Mutating a minibinder against a Bacillota phosphoesterase

The target was a phosphoesterase from a Bacillota bacterium: MEIGIISDTHIIKDLYKLKVFLNTKLKNIDTLIHLGDYKSIKAYNFLKENKKLYGVYGNVDDKGIKDSITKKRIISLNGYRIGLFHGHGDKSTTIKRVLEEFKNEKVDIITFGHSHKPLLKTKKGILLLNPGSPFNKRREKWYTYIILKLEEDYIESKMKFYKN

The starting design was a minibinder of 90 residues: MERSITISLILKQDPDDPDDSDNAKGKLKITFNEDGKKFSVSRDPKFSEDAVQKAIDELGKKDNKLKKEVLKVAEKLGLGVSELYRIRRS

Folding the sequences together gives this model.
């Protein structure tokens, strides 16, 4: 089972960029995790209409998004428990907030965003994934996203770096 | 002139003892594409969890001479080198 993981897309009006991404980088990917900061309800709805979307909201998302989905979520895909949380908050670092959010939960994988910094790390049997951003690299040199492969006896996490 | 990097972490359960690992038993694979050539470096086992993130951080800062920079990171992380040439094209 292959899953696309993206975050921090920040699309206000330009759905064309999102459409091209889905039709090229995610062409053969049916299931998508989005860790928040879609920005506009139009971008959220476009993703929902074109993929099997599992999403949480981020700190800059429109009210319509925040009313439609939750801040934190645990899903089950191919027998793996996956935590979703954007990672926004007032104190500490993003990764510390994310670890605190799931400290009492049994998860195999934690996915988060907010920092725009790609991360692929293990800690005490938990796989920590931040896809960075496919459209908003800020201080990063590359746009990034993750392809996650979940199999019975292995996981493959692919951090994809690209430039236009 | 497509330029891309893929950093893969493969985590595999021991089929005889699926709960027995303090560190992920796995493979780190770095693949890059520059001018239609693909090049890979990989390591099995005994890599630390930090090796993958170090590769991401170091290669994420580079956008020129990808082969040279990938090889530098591979050497720092003790990765073995395998090379796949594919004459690119449609």
């Amino acid at each position: 089972m292959e899953i696309g993981i993206i975050s921090d897309t920040h699309i206000i009006k330009d759905l064309y960029k999102l459409k091209v991404f889905l039709n090229t980088k995610l062409k053969n990917i049916d299931t998508l995790i989005h860790l928040g900061d879609y920005k506009s309800i139009k971008a959220y709805n476009f993703l929902k209409e074109n993929k099997k979307l599992y999403g949480v909201y981020g700190n800059v998302d429109d009210k319509g998004i925040k009313d439609s989905i939750t801040k934190k979520r645990i899903i089950s895909l191919n027998g793996y428990r996956i935590g979703l949380f954007h990672g926004h908050g007032d104190k500490s670092t993003t990764i510390k907030r994310v670890l605190e959010e799931f400290k009492n939960e049994k998860v195999d994988i934690i996915t988060f965003g907010h920092s725009h910094k790609p991360l692929l790390k293990t800690k005490k049997g938990i796989l920590l994934l931040n896809p960075g951003s496919p459209f908003n690299k800020r201080r990063e040199k590359w746009y990034t996203y993750i392809i996650l492969k979940l199999e019975e006896d292995y996981i493959e996490s692919k951090m994809k770096f690209y430039k236009n | 002139m497509e330029r891309s990097i893929t950093i893969s972490l493969i985590l595999k359960q021991d089929p005889d003892d699926p709960d027995d690992s303090d560190n992920a038993k796995g493979k780190l694979k770095i693949t890059f594409n520059e001018d239609g050539k693909k090049f890979s470096v990989s390591r099995d086992p005994k890599f630390s969890e930090d090796a993958v993130q170090k590769a991401i951080d170091e290669l994420g800062k580079k956008d020129n001479k990808l082969k040279k920079e990938v090889l530098k990171v591979a050497e720092k992380l003790g990765l073995g080198v395998s090379e796949l040439y594919r004459i690119r094209r449609s």

The site lay along the target strand running from Tyr154 to Tyr162. The binder's first strand paired with this stretch through backbone hydrogen bonds, from Ile5 with target Phe161 to Gln13 with target Asp153. Its first helix rested against target Pro118, Leu119, Leu120 and Thr122, and several of its side chains met target Trp142. Below, residues numbered above 90 are the target's, and the rest are the binder's unless stated otherwise.

All structures and outcomes here were computed rather than measured, and real binding may differ. Each variant was compared with the parent sequence, meaning the best design up to that point.

1. S8P/L66I gave a large predicted loss and was dropped. Ser8 had sat in the pairing strand, grazing target Glu156, Ser157 and Lys158, while Leu66 in the second helix had rested on Trp142. The variant could not be placed reliably on the target. Proline lacks an amide hydrogen and distorts strands, so it was the likelier cause, although neither mutation was tested alone.

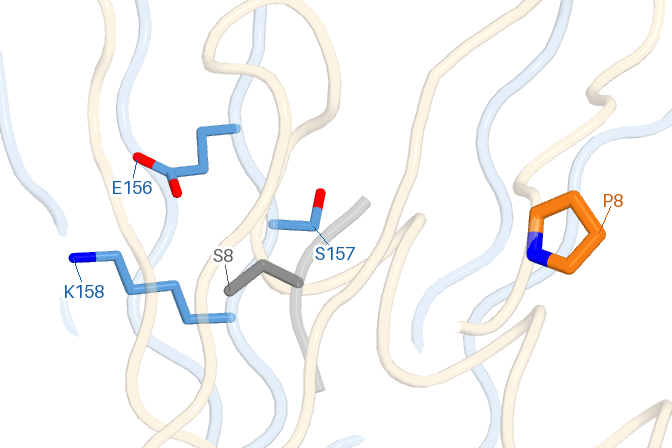
S8P laid onto the earlier design's pose, with the old side chain in gray, the new one in orange, and target Glu156, Ser157 and Lys158 in blue. In every panel, a dashed line is a polar contact in that particular model; the description keeps to bonds found in a majority of the models.

2. L11I/G80S outperformed the starting design in silico and became the parent sequence. Ile11 kept the backbone bond to target Ile155 but gave up leucine's packing on Thr122 and Leu127. Ser80, in the fourth strand, lightly touched Thr122, and nearby Glu83 gained contacts with Lys123 and Lys124. Isoleucine favors strands and serine is less flexible than glycine, so either may have steadied the backbone.

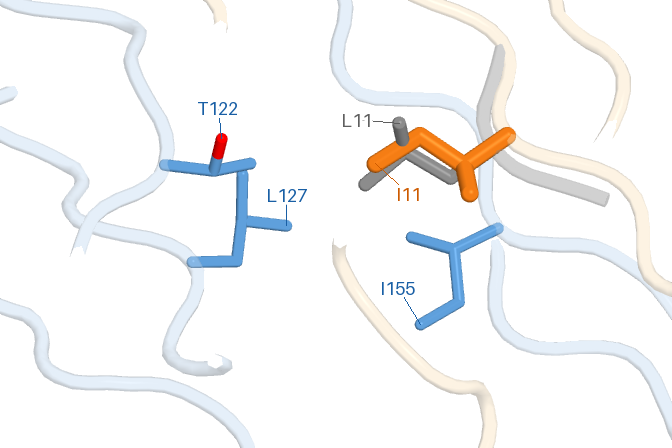
L11I beside target Thr122, Leu127 and Ile155.

3. With R3Y/L9A, predicted affinity decreased, and the parent sequence stayed. Both positions lay in the first strand, where Arg3 had leaned on target Trp142 and Leu9 had covered Leu120 while pairing with Ser157. No dependable model of the complex emerged. Alanine may have left a hydrophobic gap, but Tyr3 could also have contributed.

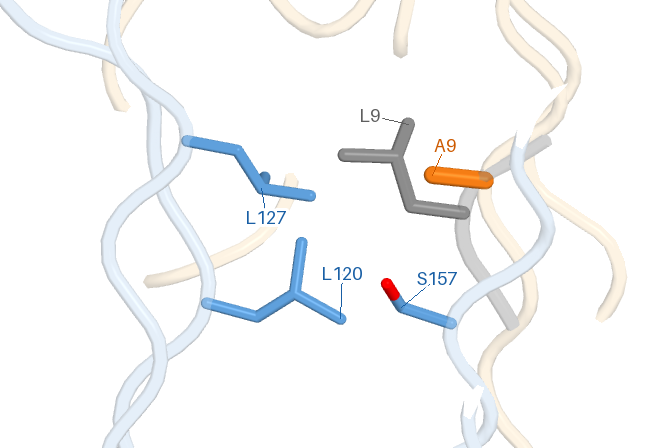
L9A with target Leu120, Leu127 and Ser157.

4. K72E/V73A/L84P produced a predicted gain and was carried forward. Positions 72 and 73 in the second helix had made no lasting contact. Now Glu72 formed salt bridges with target Lys141 and Lys163, and Ala73 nestled against Trp142 and Phe161. In a loop, Pro84 lost leucine's faint touch on Gly125. The reversed charge and smaller side chain plausibly let the helix settle against this lysine-flanked aromatic patch, though the individual effects were not separated.

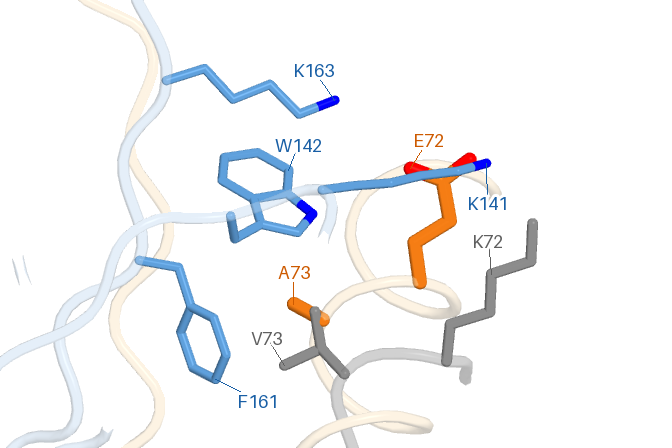
K72E and V73A with target Lys141, Trp142, Phe161 and Lys163.

5. K12R/I87L/R88Q underperformed in silico and was not kept. Arg12 added a salt bridge to target Asp153. In the binder's tail, however, Leu87 lost isoleucine's contact with target Tyr80, and neutral Gln88 could not replace arginine's salt bridge to Asp108. The backbone bond from Gly78 to Leu120 also disappeared, and these losses apparently outweighed the additions.

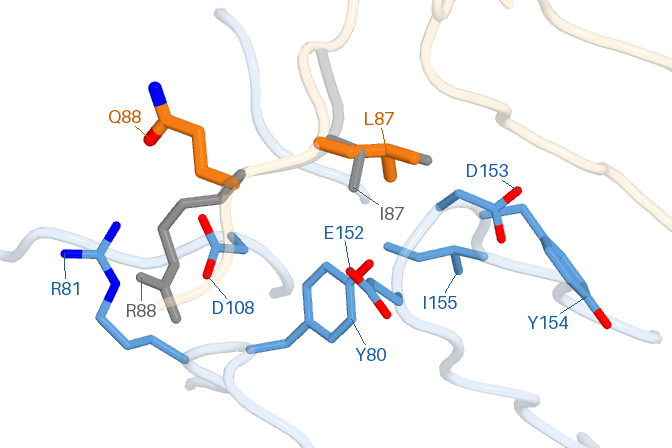
I87L and R88Q near target Tyr80, Asp108, Asp153, Tyr154 and Ile155.

6. S80L/Y85H was expected to reduce affinity and was set aside. In the parent sequence, Ser80 made backbone bonds with target Leu120 and Thr122, whereas Leu80 held no stable contact. Tyr85 had spread from its loop across Thr122, Gly125, Ile126, Leu127 and Ile155, but the smaller, more polar histidine reached only Thr122. Either the lost pairing or the lost hydrophobic cover could explain the result.

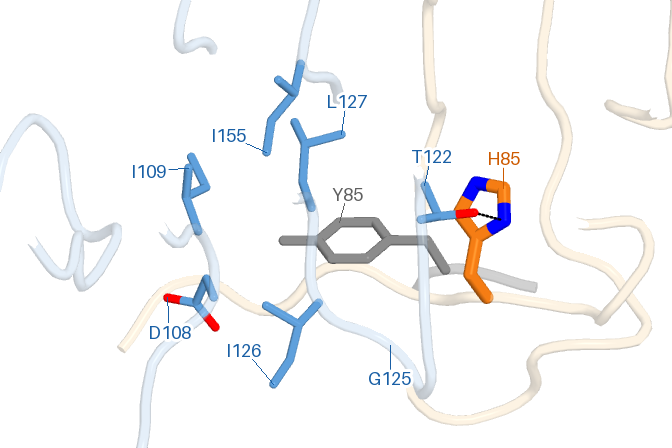
Y85H among target Asp108, Thr122, Ile126, Leu127 and Ile155.

7. E69V/V81L left predicted binding essentially unchanged, so the parent sequence stood. Val69 in the second helix lay against target Trp142 as glutamate had, and loop position 81 still only skimmed Thr122. Glu72 traded its salt bridge with Lys141 for a hydrogen bond to Trp142. Neither mutation appeared to offer the target much that was new.

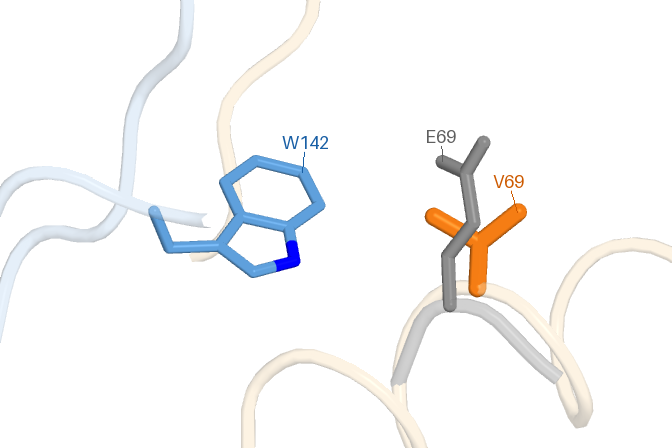
E69V next to target Trp142.

8. For I10T/L77R/L79Y, predicted affinity decreased sharply, and the variant was discarded. Loop residue Leu77 had occupied a hydrophobic patch formed by target Pro118, Leu119, Leu120, Met159 and Phe161. Arginine kept only Pro118 and formed a salt bridge with Glu140. Thr10 hydrogen-bonded to Glu156 but lost Tyr154, while Tyr79 stayed on Leu120. Vacating the patch was probably the main cost, since a charged group suits such a surface poorly.

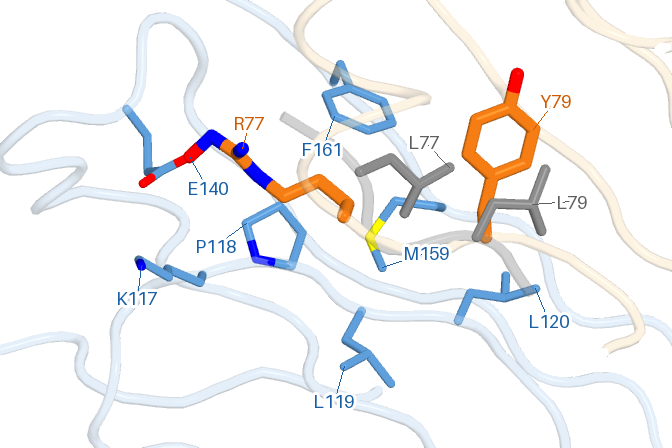
L77R and L79Y with target Pro118, Leu120, Glu140, Met159 and Phe161.

9. L9F/L77Y/R89H performed about as well as the parent sequence in silico and was not adopted. Tyr77 retained all of leucine's partners, suggesting that the patch could accept an aromatic ring. Phe9 added packing on target Leu120 and Leu127, and His89 in the tail met Glu152, but these extra contacts brought no net predicted benefit.

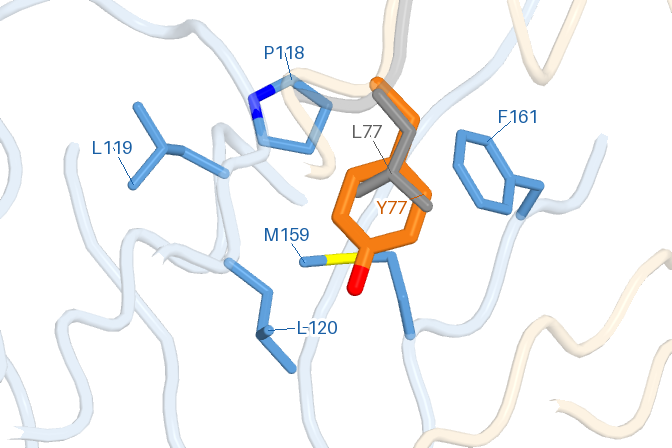
L77Y with target Pro118, Leu119, Leu120, Met159 and Phe161.

10. L9S alone brought a predicted loss and was rejected. Serine preserved the backbone bond to target Ser157 and even touched Leu120, so its own contacts did not explain the outcome. Its neighbor Ser8, however, lost hold of Glu156 and Lys158. A large hydrophobic residue at position 9 may have helped seat the strand, which would fit the alanine and phenylalanine variants too.

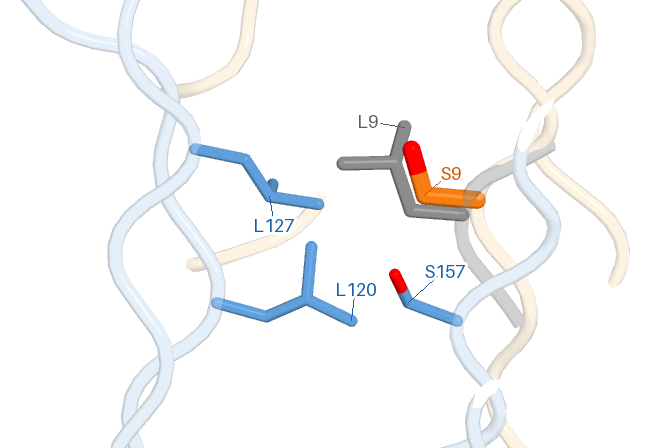
L9S beside target Leu120, Leu127 and Ser157.

11. S8E reduced predicted binding, and serine was retained. Its hydroxyl had hydrogen-bonded to target Glu156. Glutamate still lay against Lys158 but put a negative charge beside Glu156, probably exchanging a favorable bond for repulsion.

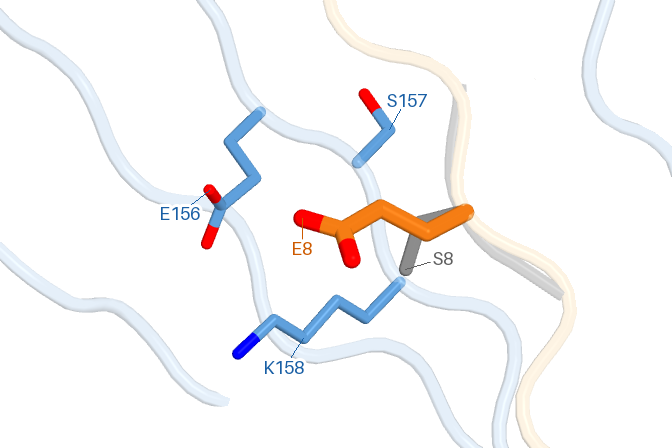
S8E opposite target Glu156, Ser157 and Lys158.

12. K76A/S82E was expected to enhance affinity, and both mutations entered the parent sequence. Ala76 in the second helix gave up lysine's salt bridge with target Glu140 and its hydrogen bond to the Trp142 backbone. Loop position 82, previously just brushing Thr122, now bonded to it through the backbone, packed against Lys123 and hydrogen-bonded to the Lys124 backbone. Glu82 thus took over bonds from Glu83, perhaps in a better geometry, though neither mutation could be credited alone.

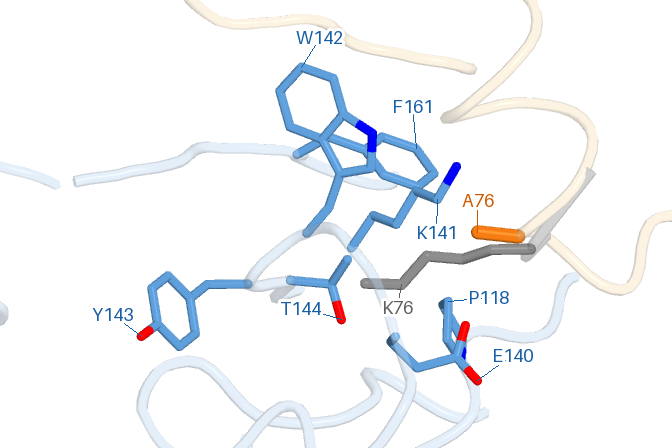
K76A near target Pro118, Glu140, Lys141 and Trp142.

13. With R3K, predicted affinity increased, and the mutation was kept. Arginine and lysine both made only glancing contact with target Tyr162, so the local contacts offered no explanation. Farther away, Pro15 gained packing on Glu152 and Asp153, and Ile87 on Asp108, suggesting a small shift in how the binder sat.

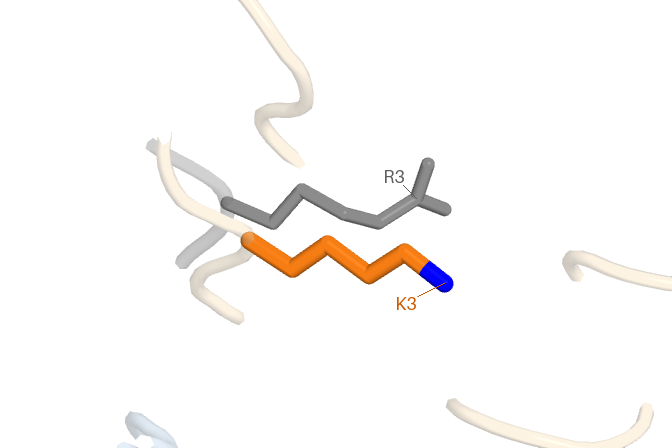
R3K, with no target residue close enough to be drawn.

14. Q13D underperformed in silico and was left behind. Like glutamine, aspartate paired with and packed against target Asp153, but Pro15 lost its contacts with Glu152 and Asp153. An added negative charge beside this acidic loop may have pushed the adjoining binder loop away.

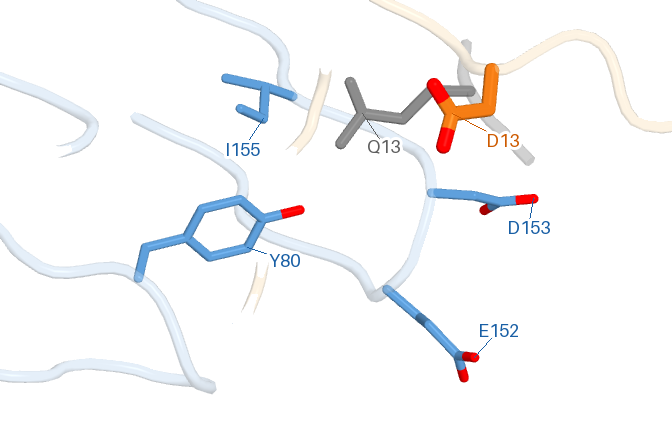
Q13D with target Tyr80, Glu152, Asp153 and Ile155.

15. L77A/I87Y caused a large predicted loss and was dropped. Ala77 made a backbone bond to target Leu120 but packed only on Phe161, leaving most of leucine's patch. Ile87 had lain against Asp108, Ile126, Leu127 and Ile155. The bulkier tyrosine kept Ile155 but otherwise turned toward target Tyr80 and residues 152 to 154. Its new hydrogen bonds apparently did not repay the hydrophobic packing lost at the two positions.

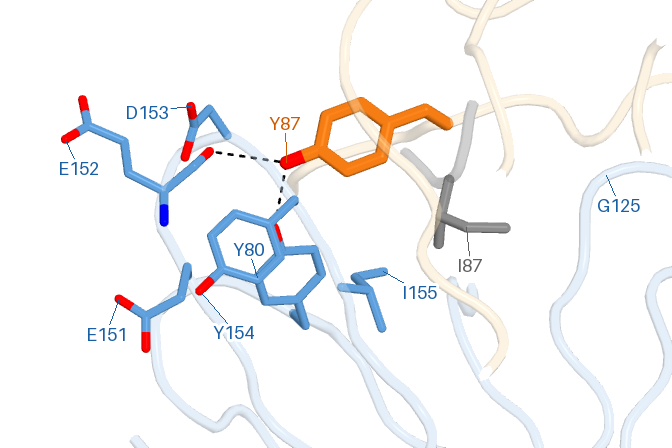
I87Y among target Tyr80, Glu152, Asp153, Tyr154 and Ile155.

16. After S4P/I7A, predicted binding was greatly reduced, and the parent sequence remained. Ala7 kept the backbone bond to target Met159 but no longer reached Phe161. Pro4, like serine, scarcely met that ring, and Thr6 lost its hydrogen bond to Lys160. Lost packing and a proline in the strand could both have contributed.

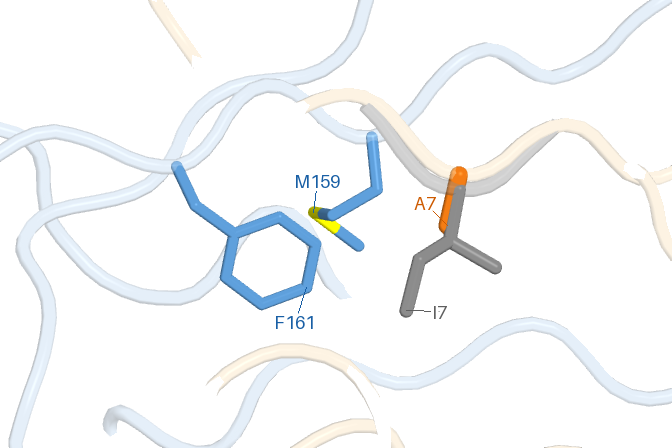
I7A beside target Met159 and Phe161.

17. Q13D/I87Y underperformed by a wide margin in silico and was not retained. Asp13 again kept its contacts while Pro15 lost its own, and Tyr87 again left target Ile126 and Leu127 for target Tyr80 and Asp153. Because Q13D alone had cost less in the same parent sequence, the further predicted loss pointed to the tyrosine.

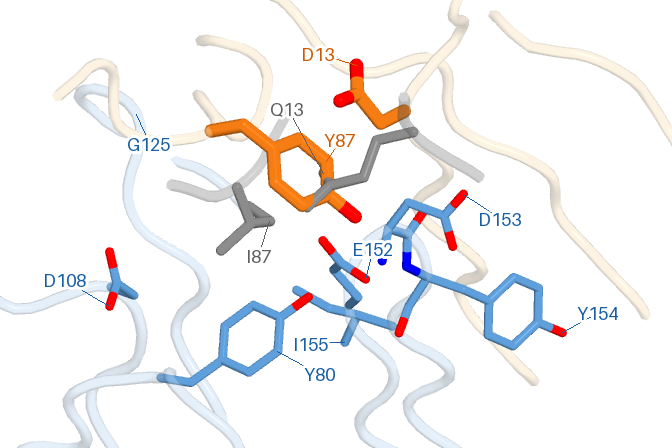
I87Y and Q13D with target Tyr80, Asp108, Glu152, Asp153 and Tyr154.

18. L77A/Y85F/I87Y was expected to reduce affinity substantially and was discarded. Tyr85 had no persistent contact in this parent sequence, whereas Phe85 covered target Ile126, Leu127 and Ile155, which Tyr87 had vacated. Ala77 made only a backbone bond to Leu120. Refilling one hydrophobic patch thus did not rescue the other two mutations.

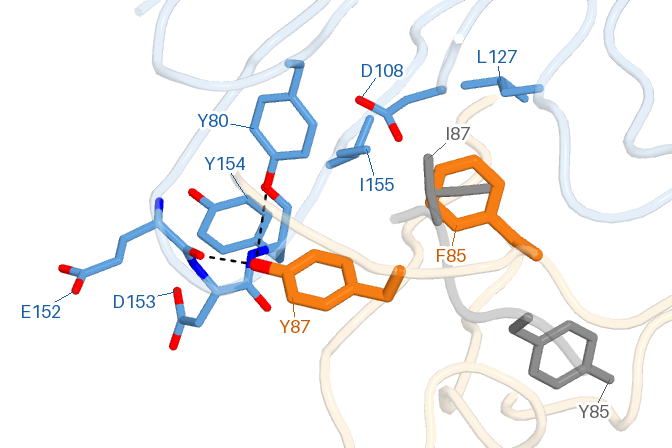
I87Y and Y85F with target Tyr80, Leu127, Asp153 and Ile155.

The best design was variant 13, which carried R3K/L11I/K72E/V73A/K76A/G80S/S82E/L84P and far outperformed the start in silico: MEKSITISLIIKQDPDDPDDSDNAKGKLKITFNEDGKKFSVSRDPKFSEDAVQKAIDELGKKDNKLKKEVLEAAEALGLSVEEPYRIRRS

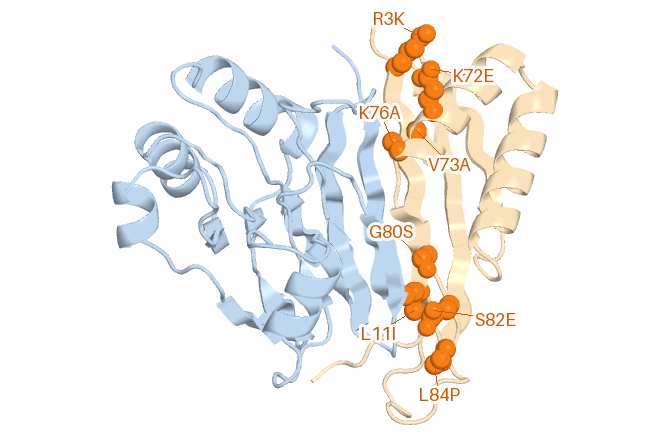
The final complex, with the target in pale blue, the binder in pale orange, and side chains that differ from the start as orange spheres.

The predictions favored a binder that paired its backbone with two target segments: positions 5 to 13 along target residues 153 to 161, and Gly78 and Ser80 along residues 118 to 122, extended by Glu82. They also favored hydrophobic side chains of fitting size: Ile5 and Ile7 on Phe161, leucine or perhaps an aromatic residue at 9 and 77, and isoleucine at 87 against Ile126, Leu127 and Ile155. On the second helix, the preferred designs had alanine at 73 and 76 and an acid at 72 facing Lys141 and Lys163.

Neutral polar residues fared better than acids at 8 and 13, beside target Glu156 and Asp153, and tyrosine at 87 was disfavored. On the less direct evidence of combined mutations, the predictions also argued against proline in the first strand, a small or charged residue at 77, and leucine at 80.